# Mutating a helical minibinder against a Planctomycetota NUDIX protein

The target was a NUDIX domain-containing protein from Planctomycetota, possibly a single domain of it.

Target sequence: MPSRAPKKIECIARGLAVRDGRVLLCRNIEHDLAYLPGGHVDPGETAAEALAREFTEECGLSVRVGAFLLANEHIFTQQGKPRHEWNVVFHVEHSGGAWPETVTSLESDLAFEWCEVAVLPEANFVPAPLLAWLLAGGPDAISEPADAWVSHREPD

Starting minibinder, 85 residues: MDEKFVEKAIEAIREKAKRKGIELSEDEARELFYIAYDILSKAYEKEAEFYGEENAAEQVMQDINVGAQAAVGAYQYRRRKRENQ

Structure prediction before any mutation:
């Protein structure tokens, strides 16, 4: 199949929320895929603004966006369409203090759950570079600037 | 799988582990490489199921830094799993 180059680079903001040693996951119910909550950065907003907006829209939570942690650049094909994404990950804190034990989804196709890092390989967590990062210690895994930007692409 | 890549990955795993205070033999790093490969391949295969594409294993091996991070993560995962919940 002749492949086409992606028409654009998409920036996706992702949040790392931690409660009692557990990480908050967003789960697509239909496909059973888990990932860090977040979404696309729209033109005219910062990545932090996008991340805060997505938390409100998806689960009704107000967050303060903190430090940049990692960027994952992914060039792949989704359902026949070429994609080029920059997934930028930030630490997030709940504006209301302690995180709620249960995070209720406001979108019928999504669920949210707290997950121990050690269980992530069995939770269908994606993408693989972020899984590797979390297993290696997450924020503590980055010892050099070169470790903070991870690129991978689907082979031709 | 490219043998030259595997050899470089094993070396990177030992170096990455050493920076975290973990001394690995070559055999231990080799074992961790395949454990990390299995874990990440399953993650990429799940993504491929959703996206309808293949080549998960090749994506894992594309960046030696990603491979090394994955192997250190696999080591810590196996330790925590054995040390109980």
């Amino acid at each position: 199949m002749p492949s086409r180059a992606p028409k654009k680079i998409e920036c996706i903001a992702r949040g790392l929320a931690v409660r009692d040693g557990r990480v908050l996951l967003c789960r697509n119910i239909e496909h059973d895929l888990a990932y860090l909550p977040g979404g696309h950065v729209d033109p005219g907003e910062t990545a932090a603004e996008a991340l805060a907006r997505e938390f409100t829209e998806e689960c009704g939570l107000s967050v303060r966006v903190g430090a940049f942690l990692l960027a994952n650049e992914h060039i792949f094909t989704q359902q026949g369409k070429p994609r080029h994404e920059w997934n930028v990950v930030f630490h997030v804190e709940h504006s209301g203090g302690a995180w709620p034990e249960t995070v209720t989804s406001l979108e019928s196709d999504l669920a949210f759950e707290w997950c121990e890092v050690a269980v992530l390989p069995e939770a269908n967590f994606v993408p693989a570079p972020l899984l590797a990062w979390l297993l290696a210690g997450g924020p503590d895994a980055i010892s050099e600037p070169a470790d903070a930007w991870v690129s991978h692409r689907e082979p031709d | 799988m490219d043998e030259k890549f595997v050899e470089k990955a094993i070396e990177a795993i030992r170096e990455k582990a050493k920076r975290k205070g973990i001394e690995l033999s070559e055999d231990e790093a080799r074992e961790l490489f395949y454990i990390a490969y299995d874990i990440l391949s399953k993650a990429y295969e799940k993504e491929a199921e959703f996206y309808g594409e293949e080549n998960a294993a090749e994506q894992v091996m594309q960046d030696i830094n990603v491979g090394a991070q994955a192997a250190v993560g696999a080591y810590q995962y196996r330790r925590r799993k054995r040390e109980n919940q």

All structures here were computed, and every effect on binding is a prediction rather than a measurement.

The starting binder laid helix 2 across the target, with Leu40, Ala43 and Tyr44 against target Ala128, and Phe50 against target His31 and Leu33. From helix 1, Lys16 and Arg19 formed salt bridges with target Asp147 and Glu144. Helix 3 met the target's C-terminal residues, while helix 4 rested on target Ala118 and Ala132. Each candidate was made from, and compared with, the template, meaning the best design up to that point.

## Candidate 1

Engineered into the template, p.Asp63Asn/p.Gln76Leu/p.Arg79Lys preserved predicted binding. In helix 4, Leu76 settled against target Ala136, which glutamine had only grazed. Loop residue 63 stayed marginal, and neither side chain at 79 held a steady contact. The starting design remained the template.

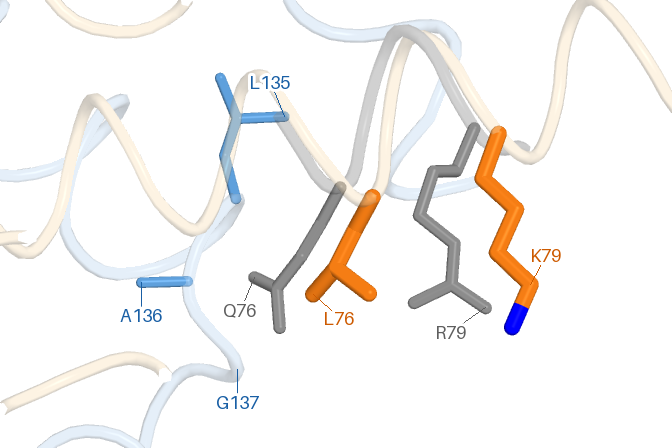
Binder p.Gln76Leu/p.Arg79Lys near target Leu135, Ala136 and Gly137, with old side chains gray, new ones orange and target residues blue. In every panel, a dashed line is a polar contact in that particular model; only those that persist from model to model count as bonds in the text.

## Candidate 2

p.Asp63Asn/p.Gln76Leu, when placed in the template, left predicted binding about where it was. Asn63 hydrogen-bonded to the backbone of target Ser151, and Leu76 again met target Ala136. Losses elsewhere, including Tyr44's packing against target His152, may have offset these gains. Neither mutation was kept.

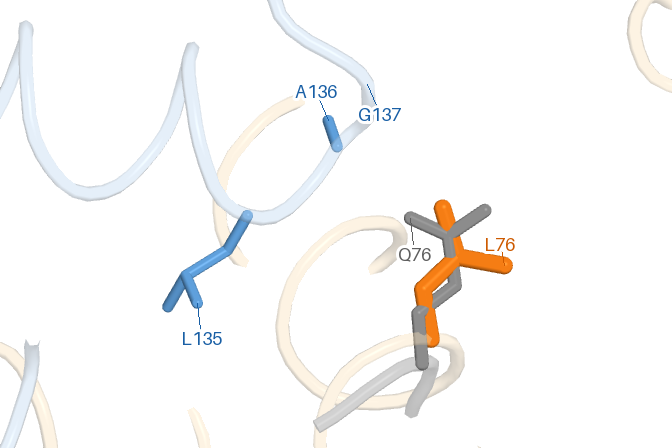
Binder p.Gln76Leu beside target Leu135, Ala136 and Gly137.

## Candidate 3

With p.Arg19Lys/p.Ala43His/p.Gln69Leu/p.Gln76Leu, the binder was predicted to bind less tightly, and the template stood. The complex could not be modelled reliably. Ala43 had sat directly against target Ala128, so a histidine ring may have crowded helix 2, although no mutation could be singled out.

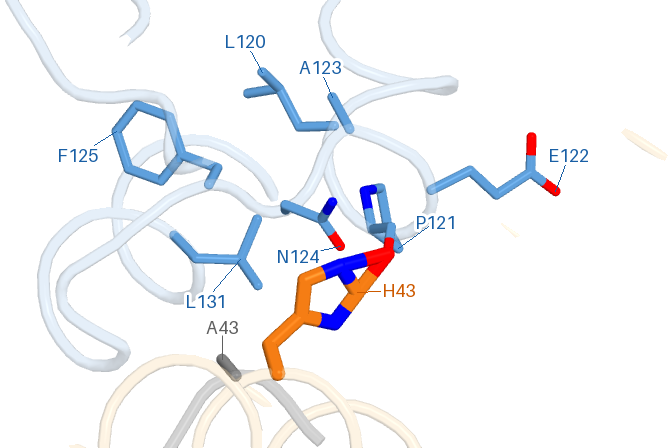
Binder p.Ala43His near target Pro121, Asn124, Phe125 and Leu131.

## Candidate 4

With p.Arg19Lys/p.Phe50Val/p.Glu54Met in place, the modelled binder plausibly bound better, and it became the template. Met54, in the loop after helix 2, reached target Phe76, a suitable partner for a flexible nonpolar chain; glutamate had only brushed the like-charged target Glu154. The smaller Val50 retained contact with target His31 and Leu33, and neighbouring Tyr51 shifted from target Phe76 to Leu33.

Better nonpolar packing may have outweighed the loss of the salt bridge at 19 and of Tyr44's contacts with target His152.

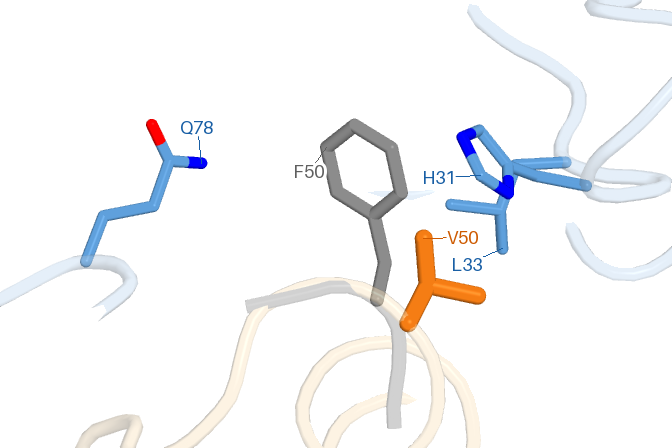
Binder p.Phe50Val beside target His31, Leu33 and Gln78.

## Candidate 5

The predicted outcome of p.Lys46Leu/p.Tyr51Ser was a large loss of binding, and the pair was dropped. No dependable pose emerged. In helix 2, Lys46 had lain against target Leu33 and Asn124, and Tyr51 against target Leu33 and Gln78. Shortening both side chains probably uncovered this patch.

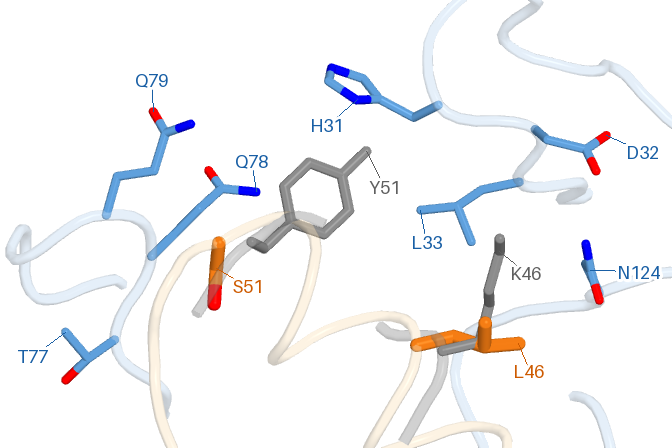
Binder p.Lys46Leu/p.Tyr51Ser near target Leu33, Gln78, Gln79 and Asn124.

## Candidate 6

Modelling p.Ala43Asn/p.Tyr51Thr suggested poorer binding, so the template was retained. The binder's placement was uncertain. Asparagine brought a polar amide to the nonpolar contact with target Ala128, while threonine lacked tyrosine's reach toward target Leu33 and Gln78. Either could have been responsible.

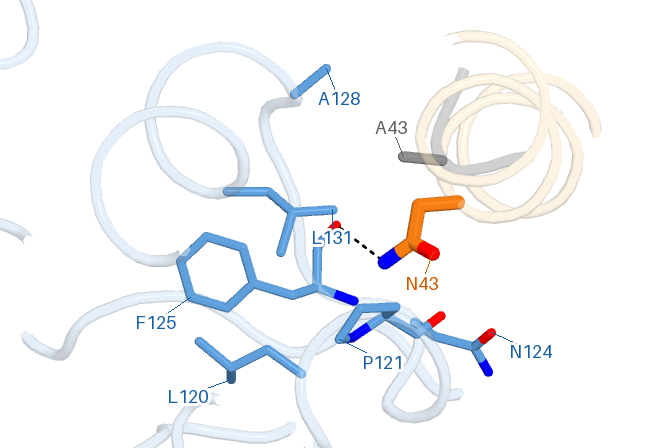
Binder p.Ala43Asn near target Phe125, Ala128 and Leu131.

## Candidate 7

Engineered into the template, p.Ala43Phe/p.Glu47Tyr/p.Val66Trp/p.Gln69Trp greatly loosened predicted binding and was discarded. No convincing complex formed. Ala43, Glu47 and Val66 had already fitted against target Ala128, Val126/Pro127 and Val150, respectively. Four new aromatic side chains probably overfilled the faces of helices 2 and 4.

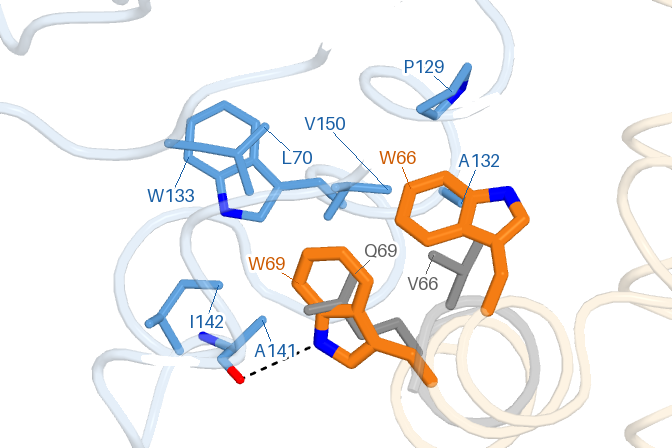
Binder p.Val66Trp/p.Gln69Trp near target Pro129, Ala132, Trp133 and Val150.

## Candidate 8

p.Val50Lys/p.Tyr77Ile, when placed in the template, shifted predicted binding very unfavorably and was not kept. The pose was unresolved. Lysine put a charge where valine had covered target His31 and Leu33. In helix 4, isoleucine removed the ring that lay on target Ala118 and Pro121, along with its hydrogen bond to target Glu122. Both changes were plausible costs.

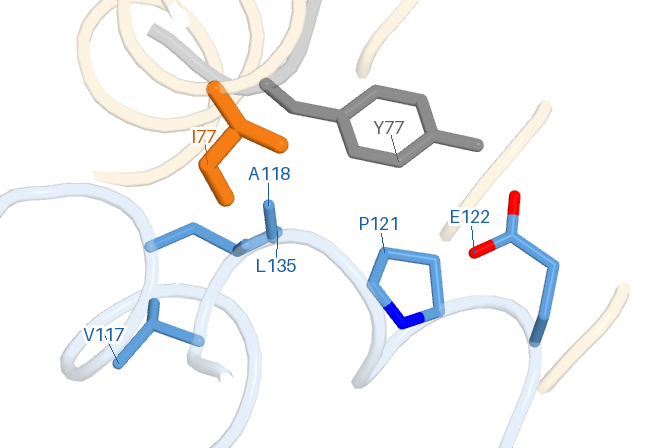
Binder p.Tyr77Ile, laid onto the template's pose, near target Ala118, Pro121 and Glu122.

## Candidate 9

With p.Ala43Thr/p.Glu53Gly/p.Asp63Asn/p.Gln76Leu, the binder was predicted to bind far more tightly, and it became the template. Thr43 kept alanine's contact with target Ala128 and added target Val126, suggesting that a small branched side chain filled spare room. Gly53 made only glancing contacts, but may have freed the loop or eased repulsion from target Glu154. Its neighbour Met54 left target Phe76 to lie against Glu154 and form a backbone hydrogen bond, while Tyr44 regained its bond to target His152.

Asn63 stayed peripheral and Leu76 met target Ala136. That pair had been neutral in the starting design, making positions 43 and 53 the likelier contributors, though neither was tested alone.

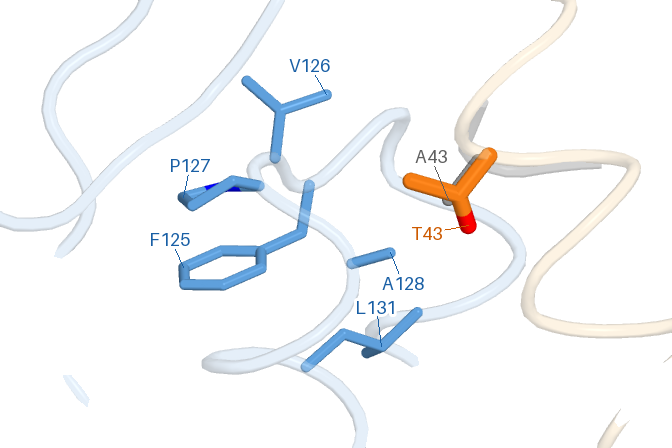
Binder p.Ala43Thr beside target Val126, Pro127 and Ala128.

## Candidate 10

With p.Glu47Tyr/p.Gly52Leu/p.Asn65Glu/p.Leu76Met in place, the modelled binder plausibly bound much worse, and the template held. No reliable pose was found. Tyr47 may have crowded target Val126, and Leu52 may have strained a loop that relied on glycine. Glu65 also introduced negative charge near target Asp147, while Met76 replaced the leucine resting on target Ala136.

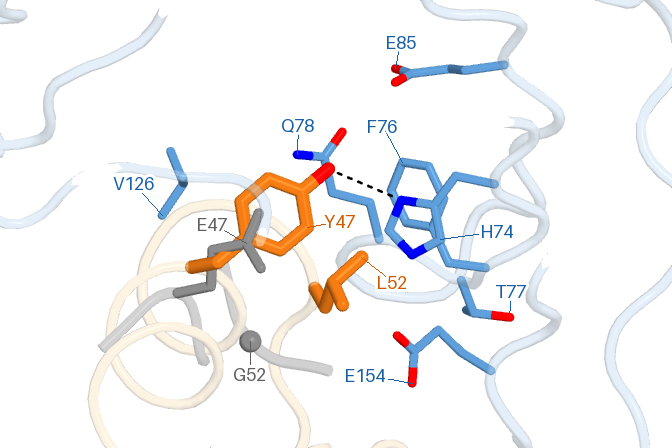
Binder p.Glu47Tyr/p.Gly52Leu near target Phe76, Thr77, Gln78 and Val126.

## Candidate 11

The predicted outcome of p.Gly53Glu/p.Gln59Ser was a steep loss of binding, and both were rejected. The restored Glu53 found no steady partner, although Ser59 in helix 3 reached target His152. Despite some new packing elsewhere, Thr43 left target Ala128, and the hydrogen bonds from Tyr44 to target His152 and Met54 to target Glu154 disappeared. This fitted a role for glycine in shaping the loop, without excluding a cost from serine.

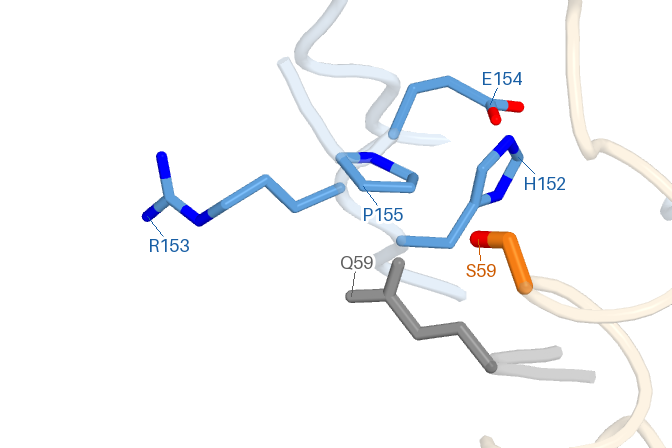
Binder p.Gln59Ser beside target His152, Arg153, Glu154 and Pro155.

## Candidate 12

Modelling p.Thr43Ala/p.Gln69Ile suggested much poorer binding, leaving the template unchanged. Ala43 retained target Ala128 but lost Val126. In helix 4, Ile69 met target Ala132 where glutamine had met Trp133, and the same helix lost the contacts of Val66 with target Val150 and Tyr77 with target Pro121. New contacts elsewhere evidently did not compensate, and either mutation could have driven the decline.

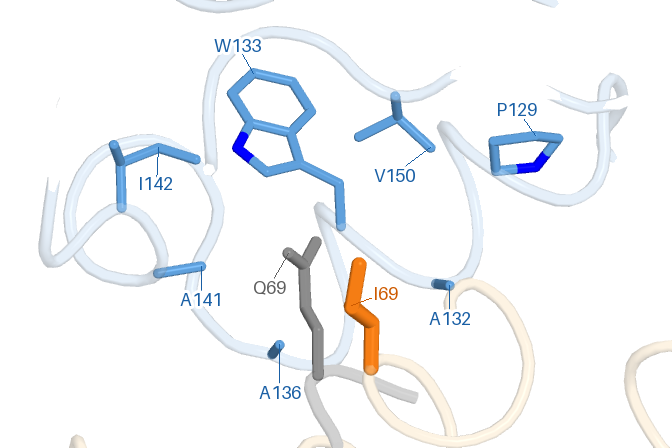
Binder p.Gln69Ile near target Ala132, Trp133 and Val150.

## Candidate 13

Engineered into the template, p.Glu15Arg/p.Gln59Met tightened predicted binding, and both mutations were carried forward. Gln59 had only skimmed the target's C-terminal stretch, whereas Met59 lay along target His152, Arg153, Glu154 and Pro155. Methionine can mould itself to rings and to the carbon portions of charged side chains, making it the likelier source of the gain. Position 15 in helix 1 had no steady contact before or after, though an effect of its charge reversal remained possible.

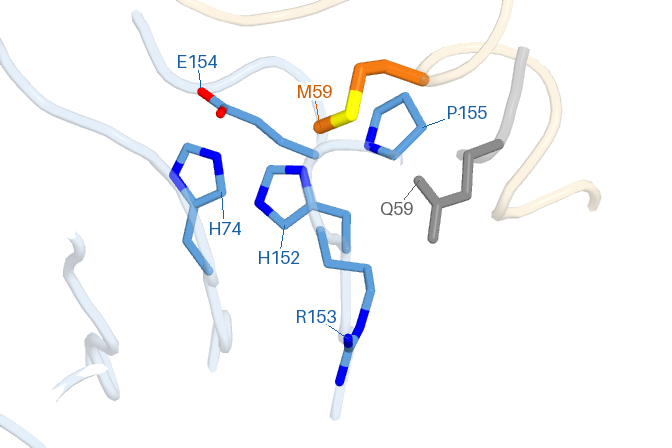
Binder p.Gln59Met beside target His152, Arg153, Glu154 and Pro155.

## Candidate 14

p.Glu58His/p.Asn63Ser/p.Leu76Pro, when placed in the template, moved predicted binding sharply downward and was set aside. The complex had no trustworthy pose. Proline lacks the backbone hydrogen that a helix needs, so it may have distorted helix 4 where leucine met target Ala136. Replacing Glu58, which had rested on target Pro155, or the peripheral Asn63 could also have contributed.

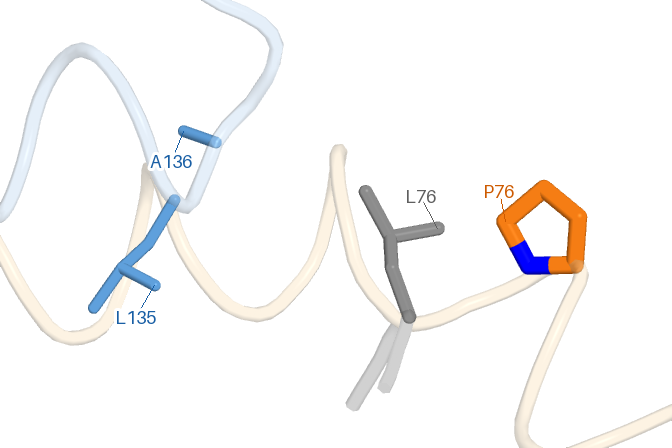
Binder p.Leu76Pro, laid onto the template's pose, near target Leu135 and Ala136.

## Candidate 15

With p.Lys20Arg/p.Val66Ser, the binder was predicted to bind far less tightly, and the template stayed. Arg20 in helix 1 gained a hydrogen bond to the backbone of target Ala136. However, the small, polar Ser66 only brushed target Pro129 and Val150, which valine had covered, and this seemed the likelier cause. Lys46 also lost target Asn124, and Met54 lost its bond to target Glu154.

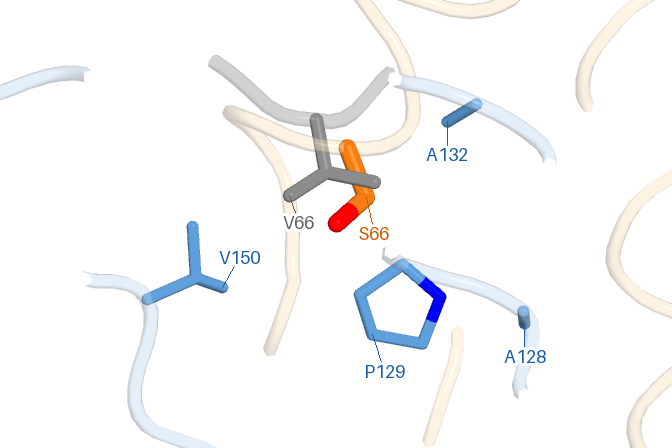
Binder p.Val66Ser near target Pro129, Ala132 and Val150.

## Candidate 16

With p.Lys16Arg/p.Thr43Leu/p.Asn63Ile/p.Ala70Trp in place, the modelled binder plausibly bound far worse and was not adopted. It could not be placed with confidence. Leu43 and Trp70 added bulk where small residues had sat against target Val126/Ala128 and Ala132, suggesting clashes. Arg16 kept the charge that had paired with target Asp147, and Ile63 replaced a marginal contact, so these were less obvious suspects.

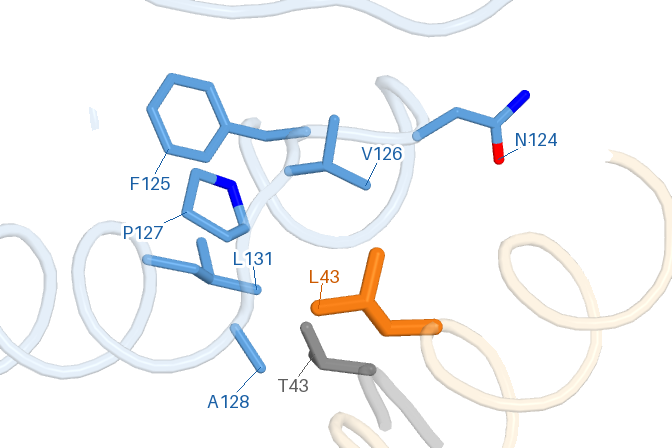
Binder p.Thr43Leu near target Val126, Ala128 and Leu131.

## Candidate 17

The predicted outcome of p.Lys20Glu/p.Thr43Ala/p.Asn55Ser/p.Gln69Ile was a large loss of binding, and none was kept. Ala43 again gave up target Val126, Ser55 released target Pro155, and Ile69 lost glutamine's contacts with target Ala132 and Ala136. Glu20 had no steady partner and may have been repelled by target Asp140. The salt bridge from Lys19 to target Glu144, present in this template, also vanished. The losses were too widespread to assign to one mutation.

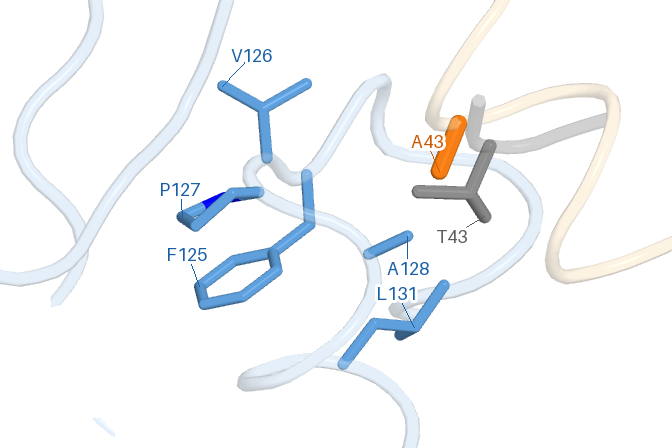
Binder p.Thr43Ala beside target Val126, Pro127 and Ala128.

## Candidate 18

Modelling p.Tyr44Leu/p.Glu47Ala/p.Glu58Lys suggested far poorer binding, and the template was retained. No credible pose resulted. Leucine could not supply Tyr44's hydrogen bond to target His152, and alanine was probably too short to replace Glu47 against target Val126 and Pro127. Lys58 additionally reversed the charge beside target Pro155.

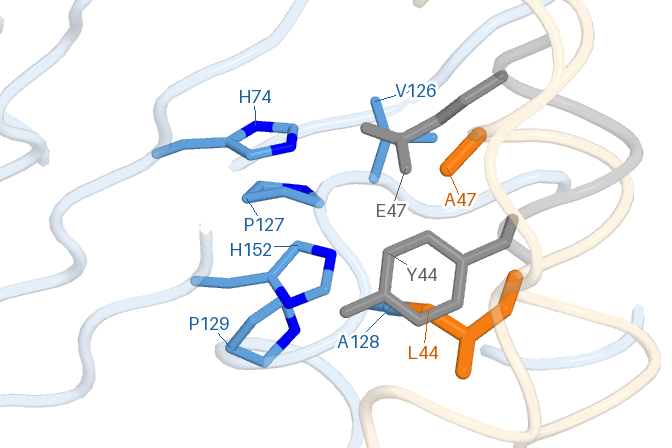
Binder p.Tyr44Leu/p.Glu47Ala near target Val126, Pro127, Ala128 and His152.

## The final design

Candidate 13 was the best design overall, with a confidently modelled interface and far better predicted binding than the start. It carried p.Glu15Arg/p.Arg19Lys/p.Ala43Thr/p.Phe50Val/p.Glu53Gly/p.Glu54Met/p.Gln59Met/p.Asp63Asn/p.Gln76Leu.

Final sequence: MDEKFVEKAIEAIRRKAKKKGIELSEDEARELFYIAYDILSKTYEKEAEVYGGMNAAEMVMQNINVGAQAAVGAYLYRRRKRENQ

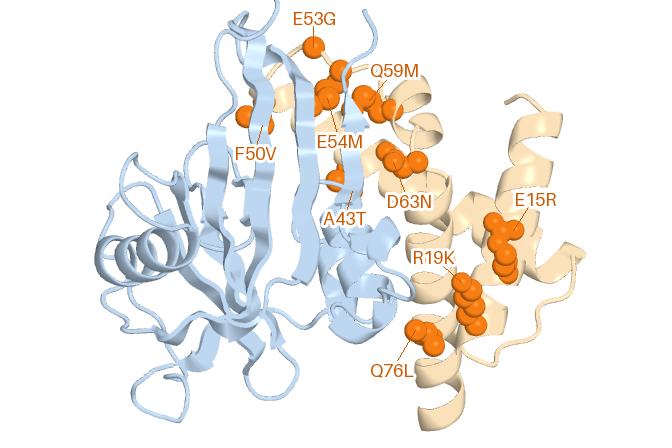
The final complex, with the target pale blue, the binder pale orange and side chains that differ from the start as orange spheres.

## What this target wants from a binder

Because mutations always came in groups, these preferences are inferences. The predictions favored a closely fitted helix 2, with small, branched Thr43 against target Val126 and Ala128, Tyr44 hydrogen-bonding to target His152, and Glu47 reaching target Val126 and Pro127. Around target Leu33, they favored long Lys46, nonpolar Val50 and aromatic Tyr51.

Along the target's C-terminal stretch, the predictions favored a flexible Gly53 and pliable methionines at binder positions 54 and 59. On helix 4, they favored nonpolar Val66 over target Pro129 and Val150, Gln69 and small Ala70 against target Ala132, and Tyr77 against target Ala118. Positive side chains at binder positions 16 and 19 complemented target Asp147 and Glu144.

The models argued against bulk at binder positions 43, 47, 66 and 70, serine at 66, proline within helix 4, and shortening the tyrosines at 44, 51 and 77. An added hydrogen bond or contact at the rim was not enough by itself to improve predicted binding.